# Nanobody substitutions against cold shock protein 2

The target is cold shock protein 2 from Planctomycetia.

Target sequence: MSQGTIKKLTDKGFGFIQGERGDIFFHLSSCDDCQFDDLREGQLVEYTEGQGPKGPRAENVRLIEG

Starting nanobody (numbered sequentially along the chain): QVQLQESGGGLVQAGGSLRLSCAVSGSIFSEYFMGWYRQAPGKQREFVASIDWGGMAGYRDSVKGRFTISRDNAKNTVYLQMNSLKPEDTAVYYCNAPLLDLRLSTILGDYWGQGTQVTVSS

Backbone model:
């Protein structure tokens, strides 16, 4: 599991997380135990680094409370 | 330059089905993350569904299980299959094609269709 900060959220069902190795894309289908619409820029998240058709993406994205 | 044309809207009874199509021209379709949005009278445009370059789909909660987004790269077309329609689904539906730069975490271009009316009567 990696940790990062939500850097950008769009109204198009995707966003970017500022992670340890740079920004990483995620799609709303990768949200675990949370709703994409409840996410806010600046929140801490954990995620698994995965691979998509355009390169790395975040999977299993979930909020880190606190 | 990039043009999106929606079709398939119309008037349907509650519980019915419609399939919307969005044809994309003027650019390389496979480069686009695709989405459907809707706007009811007096309301803000809202996200309905999106589909990534590899076909992974995501939905707003209120349509999950009823709507299906899909893409056909050979036909340069994205679809929205709408089942179990409710009067609350009445809106103009818009197709959207943002061109993303994943390295810069930004949208390079953001293209929209003209919209197609869906009216669901009770």
């Amino acid at each position: 599991m990696s940790q990062g900060t939500i850097k950008k959220l769009t109204d198009k069902g995707f966003g970017f997380i500022q992670g340890e190795r740079g920004d990483i894309f995620f799609h709303l289908s990768s949200c675990d135990d949370c709703q994409f619409d409840d996410l806010r820029e600046g929140q801490l998240v954990e995620y698994t680094e995965g691979q998509g058709p355009k390169g790395p993406r975040a999977e299993n994205v979930r909020l880190i409370e606190g | 330059q990039v043009q999106l044309q929606e079709s398939g809207g119309g008037l349907v009874q509650a519980g019915g089905s419609l399939r919307l199509s969005c044809a994309v021209s003027g650019s390389i379709f496979s480069e686009y993350f695709m989405g459907w949005y809707r706007q009811a009278p007096g309301k803000q445009r809202e996200f309905v569904a999106s589909i990534d370059w590899g076909g992974m789909a995501g939905y707003r909660d209120s349509v999950k299980g009823r709507f299906t987004i899909s893409r056909d790269n050979a036909k340069n077309t994205v679809y929205l299959q709408m089942n179990s329609l409710k009067p609350e689904d009445t809106a103009v539906y818009y197709c959207n094609a943002p061109l993303l730069d994943l390295r810069l975490s930004t949208i390079l271009g953001d293209y929209w269709g003209q919209g197609t009316q869906v009216t669901v009567s009770s």

All structures and outcomes here come from computational prediction rather than measurement, so real binding may differ.

## 1. Asn96 to Trp

The nanobody's Asn96, in CDR3, hydrogen-bonded to target Lys12. Replacing it with Trp was predicted to impair binding, and the parent sequence was kept. The mutant could not be placed reliably on the target. A bulky indole probably fits poorly where a small amide had met the lysine.

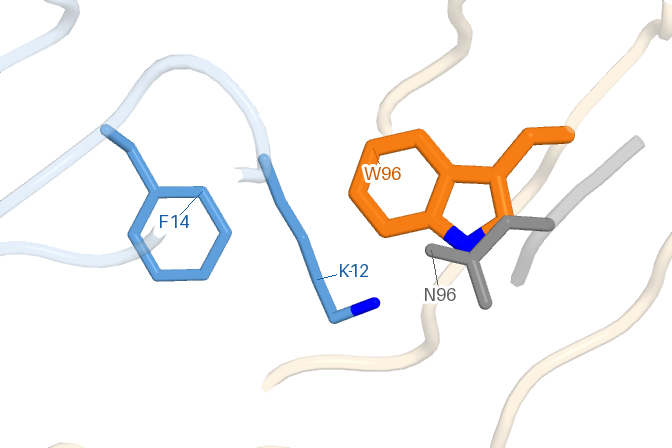
Asn96 to Trp beside target Lys12 and Phe14, with the old side chain gray, the new one orange and target residues blue. Dashes in these pictures mark polar contacts in a single prediction; the text goes by what most predictions agree on, which may be fewer bonds.

## 2. Phe33 to Asp and Leu100 to Asn

Phe33 in CDR1 lay against target Phe14, Phe25 and His27, and Leu100 in CDR3 shared both phenylalanines. The double mutant underperformed in silico and was dropped. Its binding mode was uncertain. Small polar groups likely make poor cover for this aromatic patch, though either substitution could be responsible.

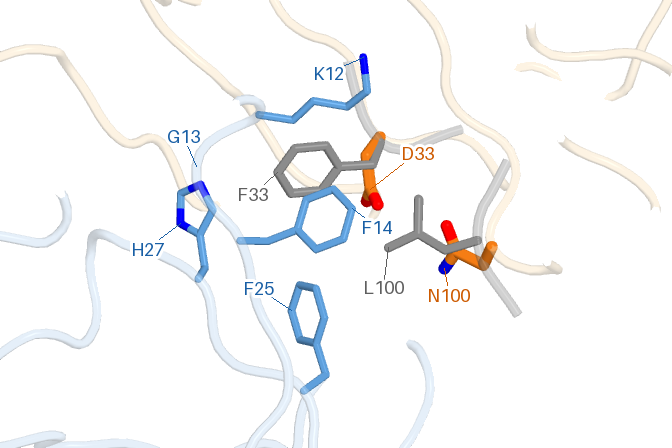
Phe33 to Asp and Leu100 to Asn, overlaid on the parent's pose near target Phe14, Phe25 and His27.

## 3. Tyr59 to Phe and Leu100 to Phe

Tyr59 in CDR2 only grazed target Leu28, while Leu100 rested on target Phe14 and Phe25. With Phe at both positions, the modelled interface deteriorated, so neither was retained. No dependable pose emerged. A rigid ring may fit position 100 less well than leucine, but the lost Tyr59 hydroxyl could also matter.

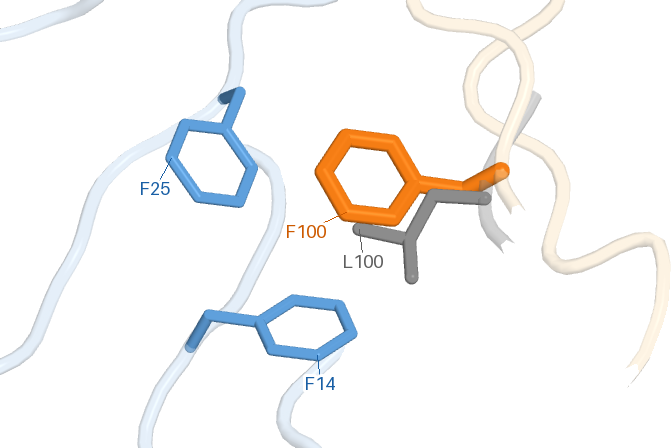
Leu100 to Phe beside target Phe14 and Phe25.

## 4. Ser105 to Tyr

Ser105 in CDR3 sat against target Phe16 and Asp23, hydrogen-bonding to Asp23 and, through the backbone, to target Lys8. Tyr here was predicted to weaken binding and was discarded. The complex was too uncertain to assign contacts. Tyrosine keeps a hydroxyl, but its ring may hold that group too far out.

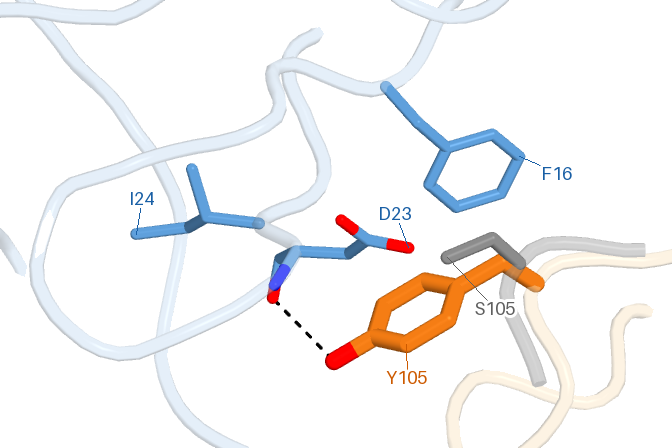
Ser105 to Tyr near target Phe16, Asp23 and Ile24.

## 5. Ser105 to Gln

The same serine, with its links to target Lys8, Phe16 and Asp23, was changed to Gln. This mutant outperformed in silico and became the parent sequence.

Gln105 preserved all of those interactions, as a flexible polar side chain might. Elsewhere, nanobody Asp61 reached target Gln35, while Phe33 and Leu100 lost touch with target Phe25, and Ile107 with target Phe14. These shifts do not clearly explain the gain.

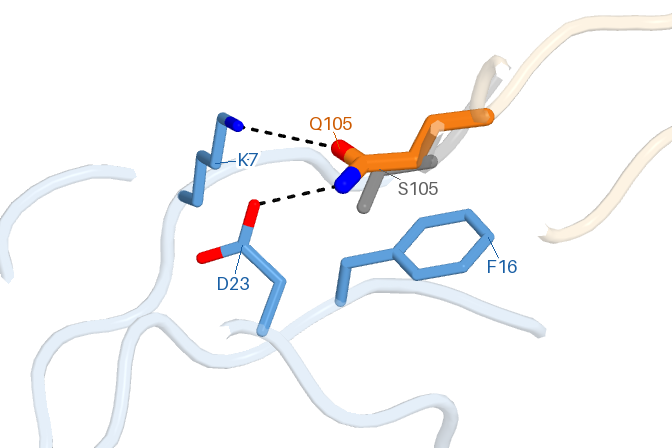
Ser105 to Gln near target Lys7, Phe16 and Asp23.

## 6. Gly58 to Met

Gly58 in CDR2 brushed target His27, Leu28 and Ser29. Substituting Met was predicted to impair binding severely, and the glycine stayed. The model found no convincing arrangement for the mutant. There may be little room for a long side chain this close to the target's short helix.

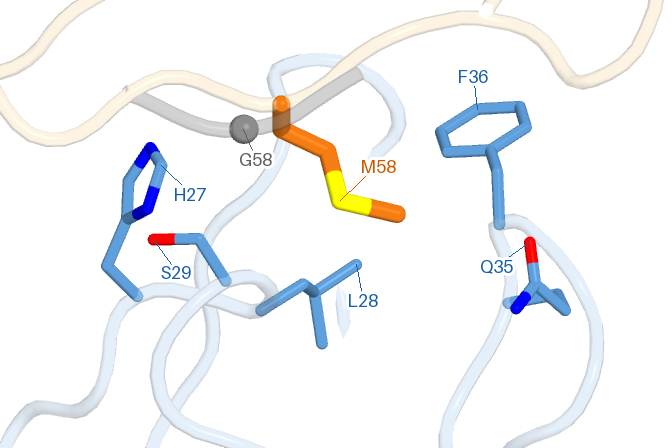
Gly58 to Met near target His27, Leu28 and Ser29.

## 7. Pro98 to Gln

Pro98 in CDR3 leaned on target Lys12. The modelled interface deteriorated with Gln, which was not kept.

Gln98 still touched the lysine, but nanobody Asn96 lost its hydrogen bond to it and Ile107 lost its packing there. Framework Tyr37 also stopped hydrogen-bonding to the backbone of target Asp11. The longer side chain apparently disturbed the residues gathered around Lys12.

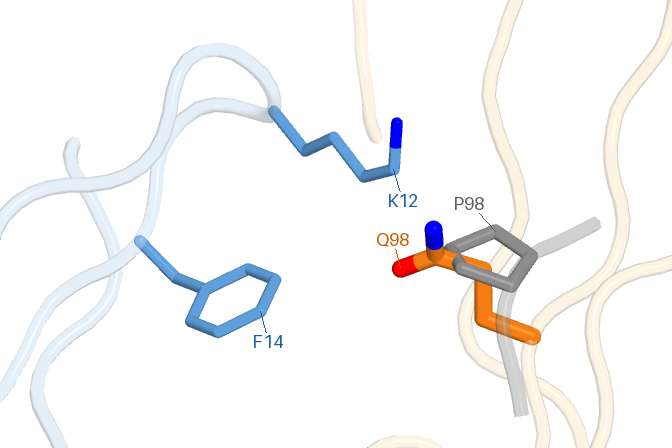
Pro98 to Gln beside target Lys12 and Phe14.

## 8. Phe33 to Arg and Leu102 to Ala

In the parent sequence, Phe33 contacted target Lys12, Phe14 and His27, and Leu102 in CDR3 contacted target Phe25 and Lys54. This mutant underperformed badly in silico and was set aside. Its position on the target was unresolved. Arg would bring positive charge near Lys12 and Ala would remove hydrophobic bulk, and either could account for the loss.

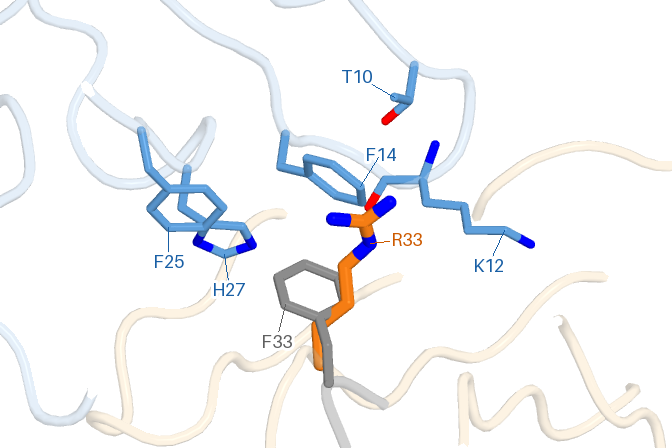
Phe33 to Arg, superimposed on the parent's pose near target Lys12, Phe14, Phe25 and His27.

## 9. Tyr32 to Leu and Gly54 to Asp

Tyr32 in CDR1 had no consistent contact with the target, and Gly54 in CDR2 only skimmed target Pro53. The pair was predicted to strengthen binding, and both substitutions entered the parent sequence.

Asp54 packed against target Pro53 and formed a salt bridge with target Arg57, while Leu32 made no lasting contact. Nanobody Glu31 traded its salt bridge with target Lys54 for a backbone hydrogen bond. The new charge pair is a plausible cause, although Asp54 was not tested alone.

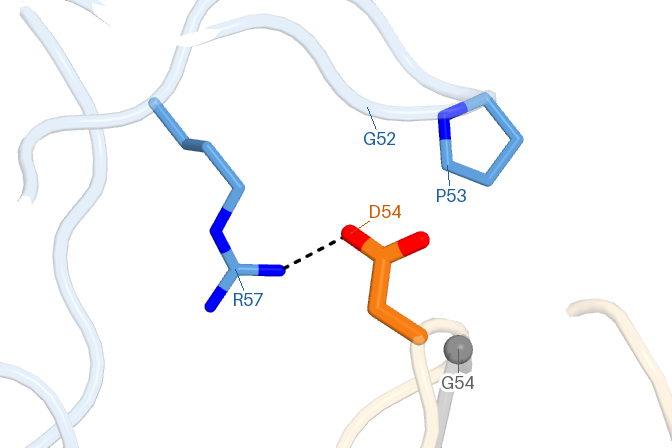
Gly54 to Asp beside target Gly52, Pro53 and Arg57.

## 10. Glu31 to Tyr and Asp54 to Trp

Glu31 in CDR1 touched target Lys54 and made a backbone hydrogen bond with it, while Asp54 engaged target Pro53 and Arg57. With both turned aromatic, the modelled interface deteriorated sharply, and the parent sequence stood. No trustworthy pose remained. Losing two acids beside basic target residues, or crowding the Pro53 loop, could explain this.

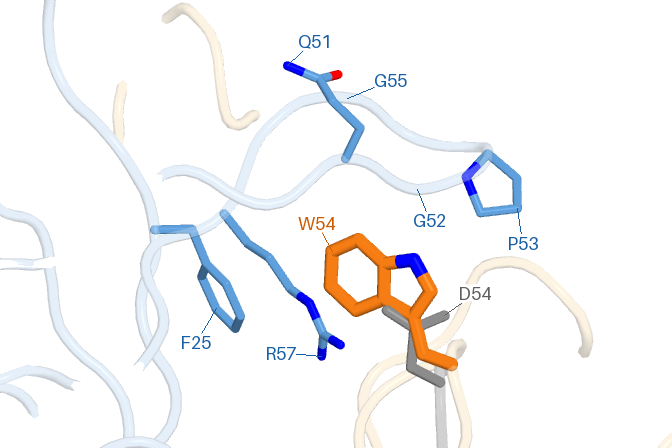
Asp54 to Trp near target Phe25, Pro53 and Arg57.

## 11. Asp52 to Ser and Asp110 to Trp

Asp52 in CDR2 formed a salt bridge with target Arg57, and Asp110 in CDR3 formed one with target Lys12. Replacing both was predicted to weaken binding greatly, so the aspartates stayed. The mutant's placement was unreliable. Neither new residue can supply a countercharge, which probably mattered, though their separate effects are unknown.

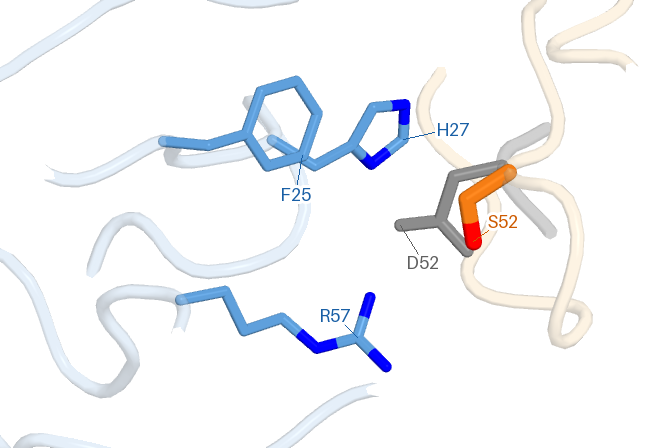
Asp52 to Ser near target Phe25, His27 and Arg57.

## 12. Gln105 to Ser

Gln105, which hydrogen-bonded to target Lys8 and Asp23 and touched target Phe16, was returned to Ser. The reversion was predicted to improve binding and was carried forward.

Ser105 made the same contacts, and nanobody Ile107 slipped off target Lys12. The contacts do not explain why the opposite swap had also helped in mutant 5. Leu32 and Asp54 had arrived since then, so the preference may depend on context.

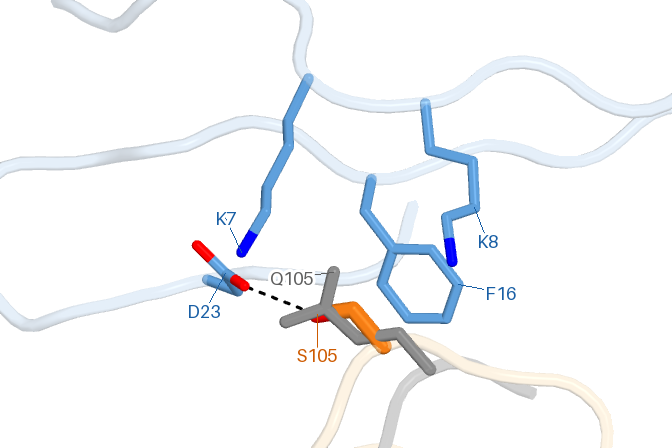
Gln105 to Ser near target Lys8, Phe16 and Asp23.

## 13. Ile51 to Arg and Asn96 to Tyr

Ile51 in CDR2 made only glancing contact with target His27, and Asn96 hydrogen-bonded to target Lys12. The mutant underperformed by a wide margin in silico and was abandoned.

Arg51 likewise only grazed His27. Tyr96 lay against Lys12 and hydrogen-bonded to its backbone, while nanobody Ser50 lost its own bond to that backbone. As with Trp96, a large ring may have upset this site, but Arg51 could also have disturbed the nanobody's fold.

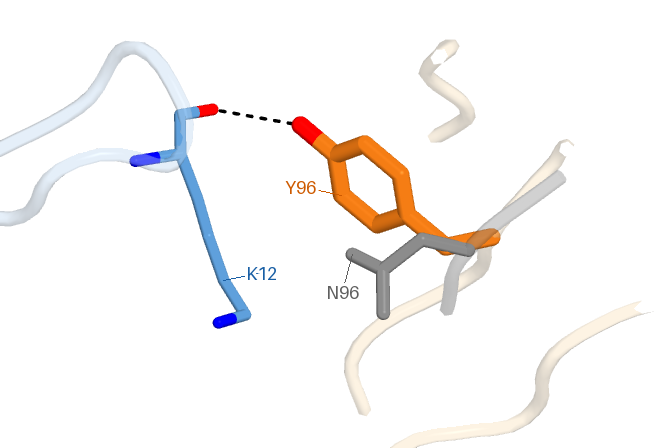
Asn96 to Tyr beside target Lys12.

## 14. Trp53 to Glu

Trp53 in CDR2 was nestled against target Phe25, Pro53 and Lys54. Glu in its place was predicted to impair binding heavily and was rejected. The model could not settle on a pose. Despite the nearby lysine, this site seems to need a broad nonpolar surface more than a negative charge.

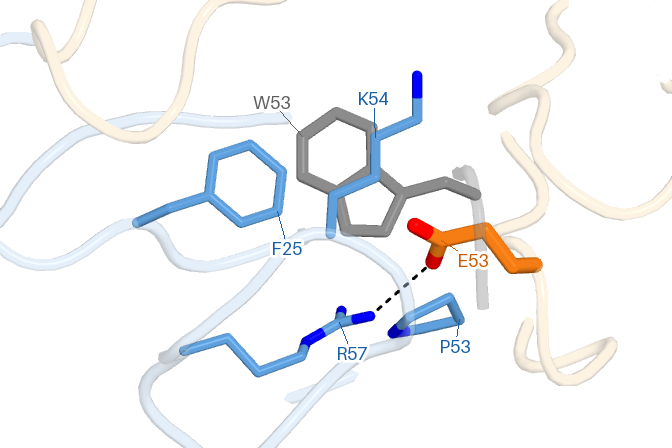
Trp53 to Glu among target Phe25, Pro53, Lys54 and Arg57.

## 15. Asn96 to Asp and Asp110 to Met

Both nanobody residues held target Lys12, Asn96 by a hydrogen bond and Asp110 by a salt bridge. The modelled interface deteriorated markedly in this mutant, leaving the parent sequence unchanged.

Asp96 took over the salt bridge, and Met110 simply rested against the lysine. Having an acid nearby was apparently not enough; its position, and the accompanying neutral hydrogen bond, may matter too.

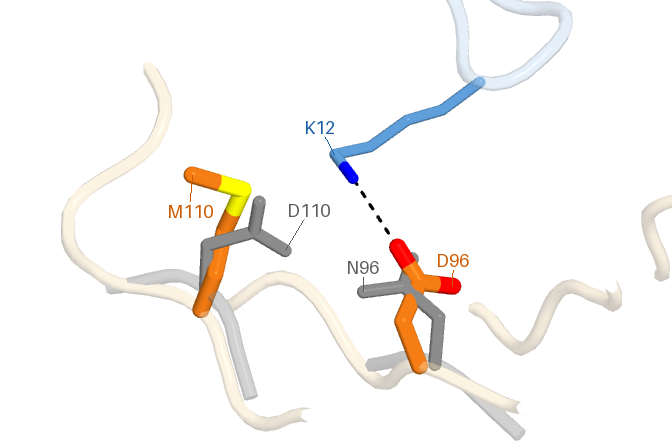
Asn96 to Asp and Asp110 to Met around target Lys12.

## 16. Ser30 to Ala and Trp53 to Phe

Ser30 in CDR1 had no stable target contact, whereas Trp53 covered target Phe25, Pro53 and Lys54. Together the substitutions were predicted to weaken binding substantially, and neither was kept.

Phe53 reached the same residues, and Ala30 made no steady contact. Nanobody Asp52 gained contact with target His27, and Glu31 lost its backbone hydrogen bond to target Lys54. The smaller ring may fill the site less completely, though Ala30 cannot be excluded.

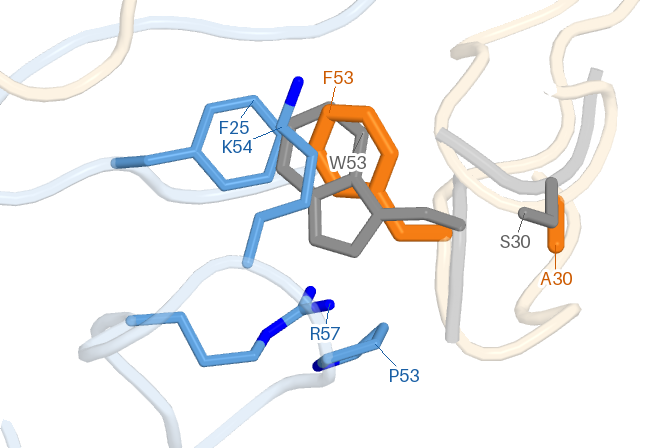
Ser30 to Ala and Trp53 to Phe, shown with target Phe25, Pro53, Lys54 and Arg57.

## 17. Trp53 to Phe and Met56 to Arg

Here the Trp53 substitution, against target Phe25, Pro53 and Lys54, was paired with one at CDR2 Met56, which lightly touched target His27, Ser29 and Arg57. The mutant strongly underperformed in silico and was discarded.

Phe53 kept the tryptophan's partners, and nanobody Asp52 and Glu31 shifted as in mutant 16. Arg56 formed a salt bridge with target Glu59 but sat close to the like charge of target Arg57. Repulsion may have contributed, although two large losses sharing Phe53 point toward the missing tryptophan.

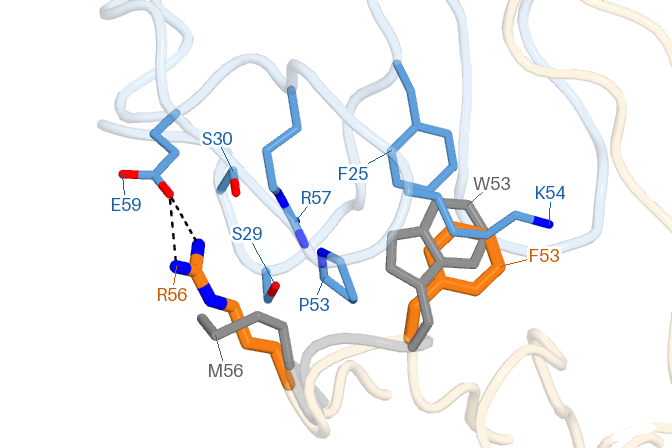
Trp53 to Phe and Met56 to Arg near target Phe25, Pro53, Arg57 and Glu59.

## 18. Met56 to Phe and Pro98 to Ala

Met56 skirted target His27, Ser29 and Arg57, and Pro98 pressed against target Lys12. This combination was predicted to improve binding and was adopted.

Phe56 packed against target Arg57, possibly through a cation–π interaction. Ala98 kept the contact with target Lys12 and nanobody Ile107 regained it, while Glu31 lost its backbone hydrogen bond to target Lys54. Unlike Gln, Ala may leave room for its neighbours, but the gain cannot be assigned to either substitution alone.

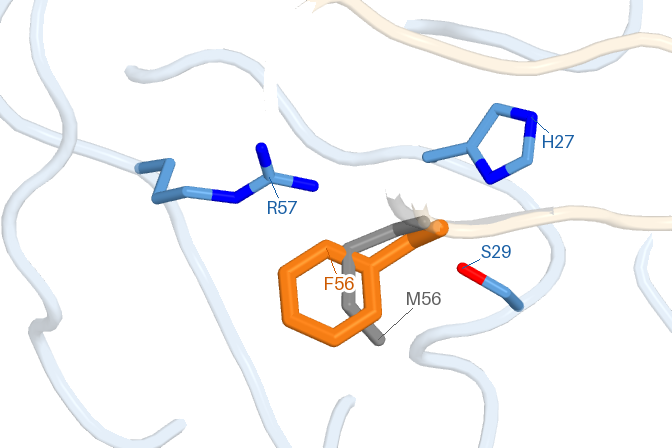
Met56 to Phe near target His27, Ser29 and Arg57.

## The final design and what the target favors

Mutant 18 was the best overall, with a confidently modelled interface and much better predicted binding than the starting nanobody. It carried Tyr32 to Leu, Gly54 to Asp, Met56 to Phe and Pro98 to Ala.

Final sequence: QVQLQESGGGLVQAGGSLRLSCAVSGSIFSELFMGWYRQAPGKQREFVASIDWDGFAGYRDSVKGRFTISRDNAKNTVYLQMNSLKPEDTAVYYCNAALLDLRLSTILGDYWGQGTQVTVSS

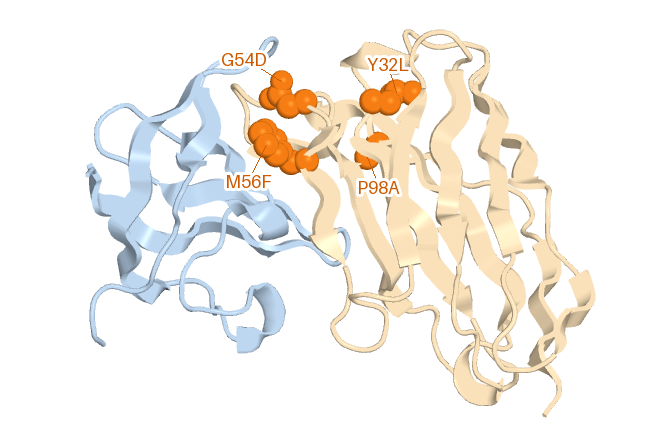
The final complex, with the target pale blue, the nanobody pale orange and side chains that differ from the start as orange spheres.

The predictions favor hydrophobic cover for the target's Phe14, Phe16 and Phe25, supplied by nanobody Phe33, Leu100, Leu102 and Ile107. They also favor the full Trp53 ring against target Phe25, Pro53 and Lys54.

Around that patch, they favor well-placed partners for the target's positive charges. Target Lys12 was held by nanobody Asp110, the compact polar Asn96 and Ser50, and a small residue at 98, with framework Tyr37 and Phe47 alongside. Target Arg57 was met by nanobody Asp52, Asp54 and Phe56. At nanobody position 105, either Ser or Gln could hydrogen-bond to target Asp23.

The predictions argue against bulk at nanobody positions 58 and 96, Gln at 98, Tyr at 105 and smaller residues at 53. With less certainty, because the substitutions came in pairs, they also disfavor polar residues over the aromatic patch, removal of the salt-bridging aspartates, and positive charge beside target Lys12 or Arg57.